Interviewer: Our target is the TrmE-type G domain of MnmE, a tRNA modification GTPase from Nostoc sp.

The target sequence is: GLKVAIVGRPNVGKSSLLNAWSQSDRAIVTDLPGTTRDVVESQLVVGGIPVQVLDTAGIRETSDQVEKIGVERSRQAANTADLVLLTIDAATGWTTGDQEIYEQVKHRPLILVMNKIDLVEKQLITSLEYPENITQIVHTAAAQKQGIDSLETAILEIVQ

The starting design, a 64-residue minibinder, is: MSFMEMLKRRSERLMRELREAGRDDDADELAVLLEAAEGGDDDALIALNKRRRIFIVELERARQ

Here is the predicted structure of the unmutated complex.
Amino acid sequence: GLKVAIVGRPNVGKSSLLNAWSQSDRAIVTDLPGTTRDVVESQLVVGGIPVQVLDTAGIRETSDQVEKIGVERSRQAANTADLVLLTIDAATGWTTGDQEIYEQVKHRPLILVMNKIDLVEKQLITSLEYPENITQIVHTAAAQKQGIDSLETAILEIVQ
Amino acid sequence: MSFMEMLKRRSERLMRELREAGRDDDADELAVLLEAAEGGDDDALIALNKRRRIFIVELERARQ
């Protein structure tokens, strides 16, 4: 299946994105005894394509995250991922922390996920600046379960 | 071109548009934020991101 890494600064909503994505009809459901939530959440189907979300345990880590640890995890994820979902907070726009992560992952196919669009006025969303080389952009409000269909469309466009 | 070089060029264009619209104080605010952001002030970069978005939309509306 397609190996997908979700990367981004602490608190951009990576965990919320995984929640929204895995709670839909997209999750591979199993009744096998001993199957953990992490295993179920990491295995999705997108347009008939099996998708494996890498390092879901790392995505679920909370509190006291040091941004340098996230940069190193992003670099390691880029070594094994087929596709990177670089998640940013639309309310702050592109920060130096986003740039640091981008530098480690930009050699892979990449979708920019502009998350938390519910916190930004609609007319302001299209004015966000980001590196010019990024051509696939998706807007989400993951905590509100919005934008997942657009994300999957973008994934299918890249793999086809 | 680096992201900061692109941001600088686009911010300077926005500053000129603001001055043409008679909004010199807004252009001056962007110039201060841009200089600080180029110097590594991440709070200034976040503020620049937010102010740019507002000004761009306001100028677009004024043209319509």

Where does the binder sit?

Designer: On a site made mostly of loops, centred on two stretches of the target, A90 to T96 and Q123 to E132. The binder meets them with its first and third helices. Every structure and every effect on binding here is computed by prediction rather than measured.

Interviewer: What does the binder substitution I46->F do?

Designer: It is predicted to impair binding severely. In the starting design, I46 on helix 3 rests against target T92 and T95. With phenylalanine, the binder cannot be placed reliably, so there are no new contacts to interpret. The ring may be too bulky for the space beside those threonines. The starting design remains the running best.

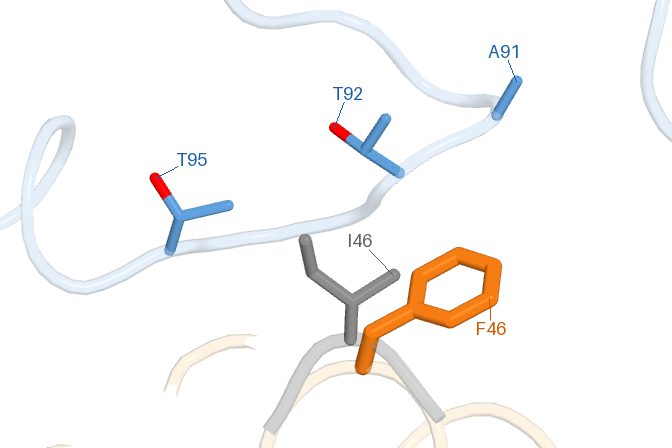
I46->F near target A91, T92 and T95, with the old side chain in gray, the new one in orange and target residues in blue. The close-ups each come from a single predicted structure, whose polar contacts are dashed; the text goes by what most predictions agree on, which may be fewer bonds.

Interviewer: And N49->I, a turn further along that helix?

Designer: Predicted binding is greatly reduced, and the substitution is dropped. Binder N49 hydrogen bonds to the backbone of target T92 and W94 and lies against G93, whereas the variant has no dependable binding position. An isoleucine side chain cannot form hydrogen bonds, so I infer that this exposed loop backbone needs a polar partner.

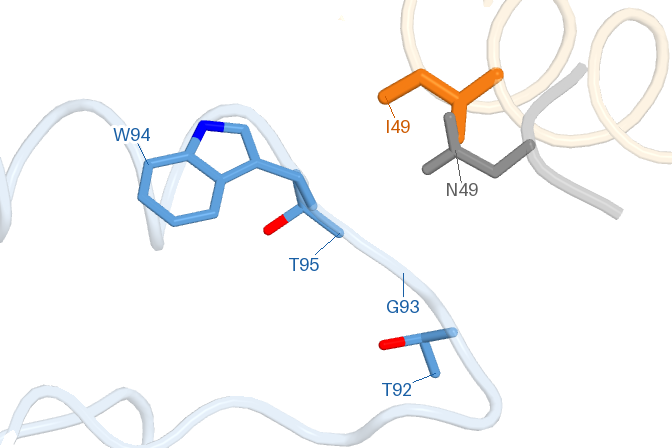
N49->I beside target T92, G93, W94 and T95.

Interviewer: What about F3->H, on the binder's first helix?

Designer: That is predicted to impair binding heavily. F3 nestles among target W94, E129, Y130 and P131, where aromatic rings and a proline offer good company for a hydrophobic ring. With histidine, the arrangement of the complex becomes uncertain. Being smaller and more polar, it probably fills this patch less well. F3 stays.

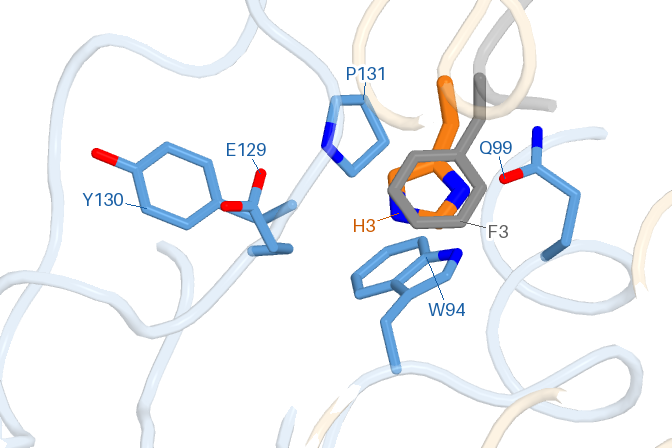
F3->H with target W94, Q99, E129, Y130 and P131.

Interviewer: How does N49->Q compare with the starting design?

Designer: It is predicted to improve binding, and this variant becomes the running best. Glutamine keeps the amide and adds a carbon of reach. Binder Q49 still lies against target G93 and hydrogen bonds to the W94 backbone, but the bond to T92 disappears. Elsewhere, binder L7 and R52 lose their close packing with target E129, and binder R53 loses its hydrogen bond to the target's A90 backbone. Those losses don't explain the gain. Perhaps the longer side chain presents its amide more comfortably.

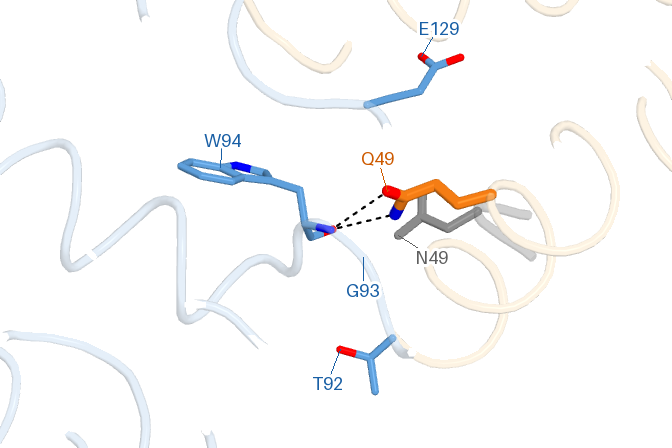
N49->Q among target T92, G93, W94 and E129.

Interviewer: With Q49 in place, what comes of M15->Q?

Designer: Predicted binding is essentially unchanged. Neither side chain at this helix 1 position makes lasting contact with the target, which may be why the added polarity matters little. Binder Q49 gains some packing against target W94, without a clear benefit, so the running best keeps M15.

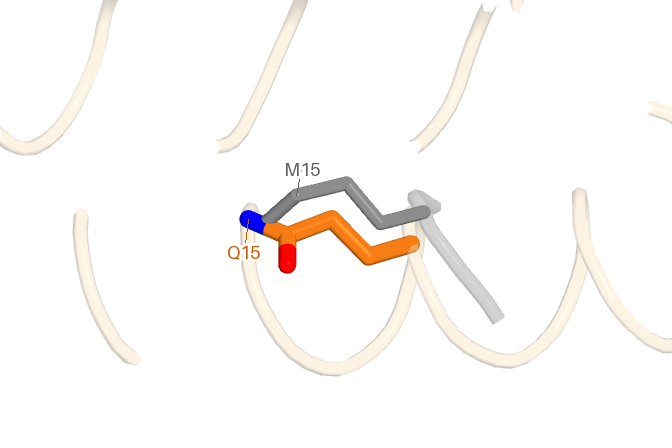
M15->Q, with no target residue close enough to be drawn.

Interviewer: What happens with D42->T, on helix 3?

Designer: Predicted binding is probably reduced, though there is some doubt. Binder D42 both hydrogen bonds to target T96 and sits snugly against it, while threonine only grazes it. Binder R53 gains a backbone hydrogen bond with target S127, and binder I56 settles against that serine. However, binder I46, R53 and V57 lose their packing with target T95, L124 and Q123, respectively. A looser hold on T96 may let the helix shift. D42 is retained.

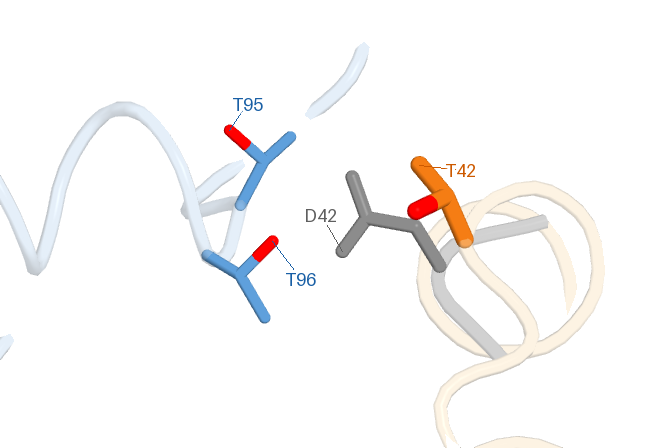
D42->T next to target T95 and T96.

Interviewer: Suppose Q49->F and I56->K come together?

Designer: The pair is predicted to impair binding sharply and is discarded. In the running best, binder Q49 bonds to the target's W94 backbone, and I56, further along helix 3, just brushes target S127 and E129. The variant yields no trustworthy placement. Losing the amide is a plausible cause, given N49->I, but its effect can't be separated from that of the new lysine.

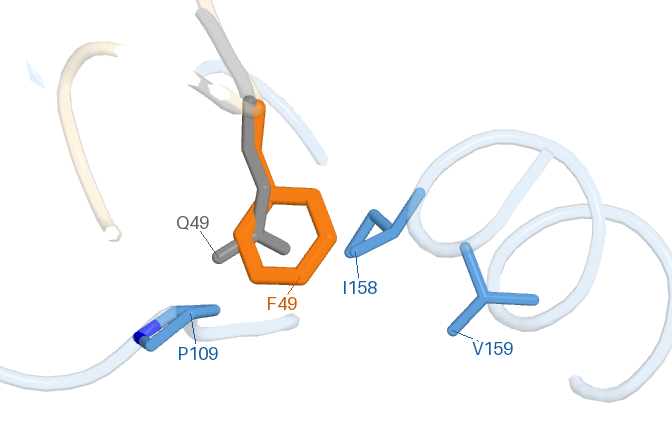
Q49->F, with the old binder laid onto the new pose and target P109, I158 and V159 drawn.

Interviewer: How does D42->S fare?

Designer: Predicted binding is reduced by a wide margin, so aspartate stays. Serine still hydrogen bonds to target T96 but no longer fits closely against it. Along helix 3, binder I46, Q49 and V57 lose their packing with target T92, G93 and Q123, respectively, although binder L7 regains contact with target E129. A hydrogen bond alone seems insufficient here. Serine and threonine both lack aspartate's reach and charge, and either property could help seat the helix.

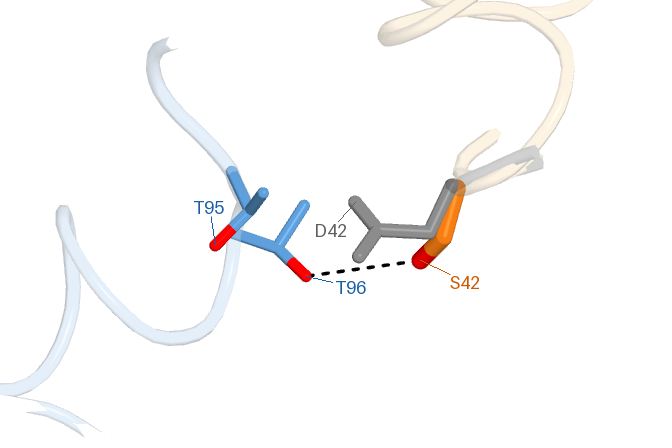
D42->S alongside target T95 and T96.

Interviewer: What about combining M1->Q with G39->A?

Designer: Together they are predicted to improve binding, and both enter the running best. Binder M1, in the N-terminal loop, only skims target E132, and Q1 has no persistent target contact. Position 39, in the binder's second helix, has none before or after. What appears is a salt bridge between binder R9 and target E132. Alanine generally favors a helix more than glycine does, so it might steady the fold, but neither substitution can be credited alone.

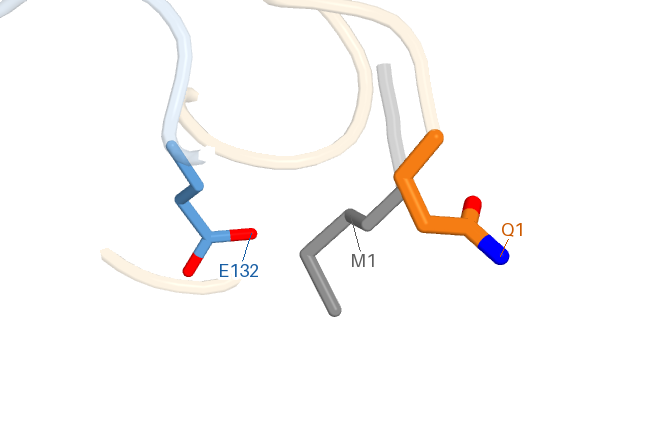
M1->Q near target E132.

Interviewer: On that background, what does A47->E do?

Designer: It leaves predicted binding about the same. Although position 47 is on helix 3, neither alanine nor glutamate engages the target consistently, so the new charge has no steady partner there. Binder R53 loses its hydrogen bond to the backbone of target A91, at no evident cost. The substitution isn't carried forward.

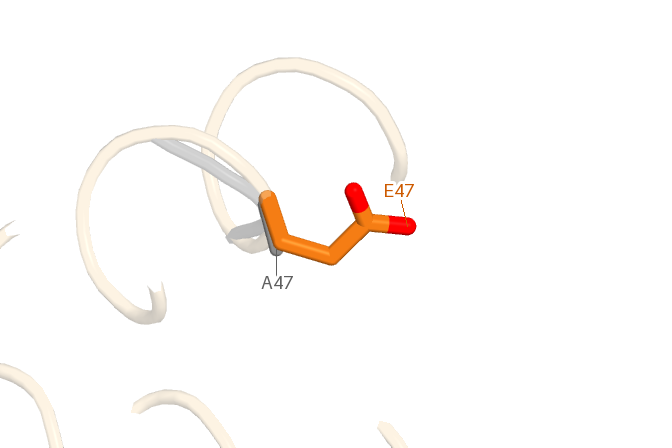
A47->E, with no target residue near enough to show.

Interviewer: And S2->T, in the binder's N-terminal loop?

Designer: Predicted binding is slightly improved, making this the running best. Threonine keeps the hydroxyl and adds a methyl group, but like serine it has no stable contact with the target. Over on helix 3, binder I56 now rests against target S127. That could contribute, though the contacts don't reveal how position 2 would bring it about.

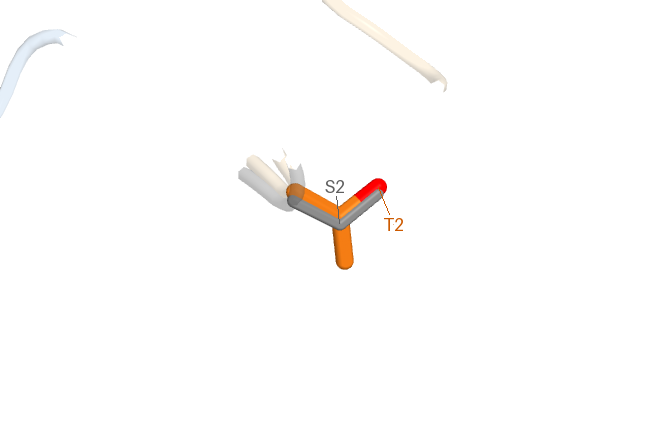
S2->T, with no target residue within drawing distance.

Interviewer: What is the result of D42->L with Q49->Y?

Designer: This variant is predicted to impair binding drastically and is set aside. In the running best, binder D42 lies against target T96 and hydrogen bonds to its side chain and backbone, while binder Q49 bonds to the backbone of target W94. With leucine and tyrosine, no reliable complex emerges. Leucine cannot replace those bonds, and tyrosine may be too large to sit beside the loop. Either or both could be responsible.

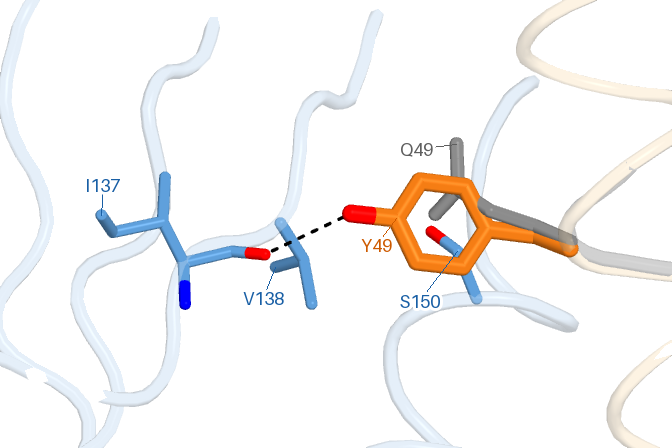
Q49->Y, with the old binder superimposed on the new pose and target I137, V138 and S150 drawn.

Interviewer: How does A47->E behave now that the binder carries T2?

Designer: Predicted binding is again practically unchanged. Neither residue at position 47 holds a target contact. Binder I54 moves against target L124, while binder I56 loses its packing with target S127. The position appears to tolerate a negative charge without profiting from it, and A47 stays.

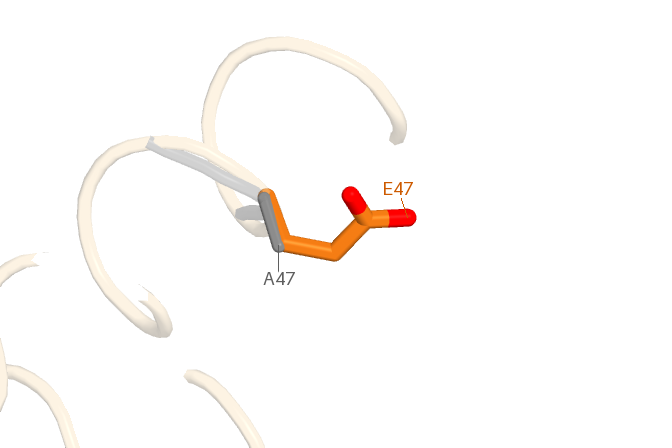
A47->E, shown without target residues because none is close enough.

Interviewer: What about I54->T, also on helix 3?

Designer: There is no appreciable change in predicted binding. Isoleucine and threonine each make only glancing contact with target L124, so there is probably little hydrophobic contact to lose. Binder R53 gives up its bond to the target's A91 backbone, and binder I56 its packing with target S127. The running best keeps I54.

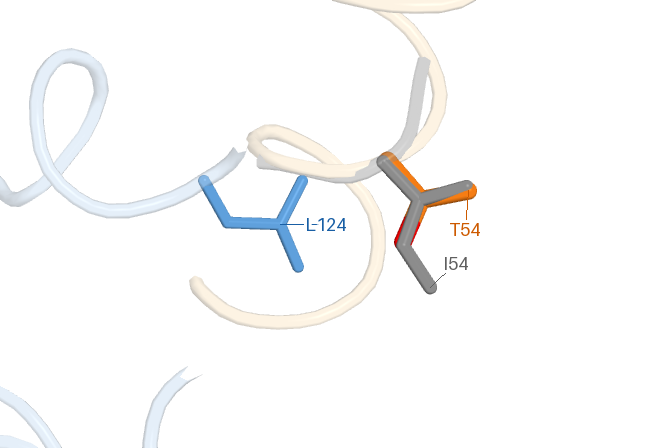
I54->T beside target L124.

Interviewer: Which design comes out best overall?

Designer: The one carrying M1->Q, S2->T, G39->A and N49->Q. Its predicted binding is greatly improved over the start, and its interface is modelled with moderate confidence.

Its sequence is: QTFMEMLKRRSERLMRELREAGRDDDADELAVLLEAAEAGDDDALIALQKRRRIFIVELERARQ

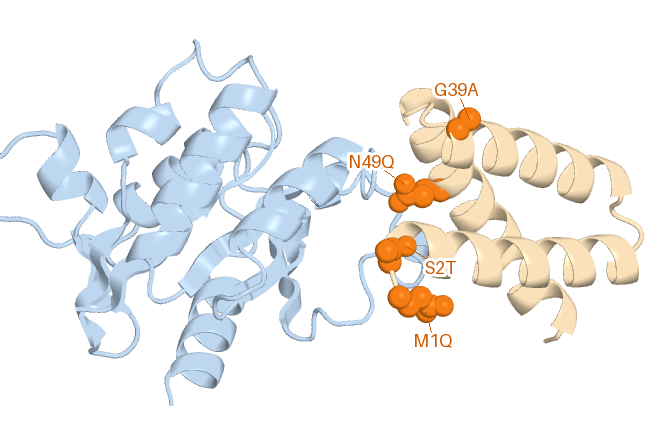
The whole final complex, with the target in pale blue, the binder in pale orange and side chains that differ from the start as orange spheres.

Interviewer: So what does this target want from a binder?

Designer: The predictions favor a hydrophobic ring at binder position 3, set against target W94, Y130 and P131. They favor aspartate at binder position 42 to hold target T96, isoleucine over a bulky ring at 46 to meet target T92 and T95, and an amide at 49, preferably glutamine, to reach the target's W94 backbone.

Around these, binder R9, R10 and R52 supply positive charge for target E129 and E132. Binder L45 covers target T95, while binder R53, I56 and V57 lie along the target stretch from Q123 to L128, with R53 also bonding to the A91 backbone. These roles come from the modelled structure, as no variant isolates them. Binder positions 15, 47 and 54 tolerate the polar replacements tried, and changes outside the contact surface can help, so they deserve a look.

The predictions argue against histidine at binder position 3, serine and probably threonine at 42, phenylalanine at 46, and trading the amide at 49 for a hydrophobic side chain.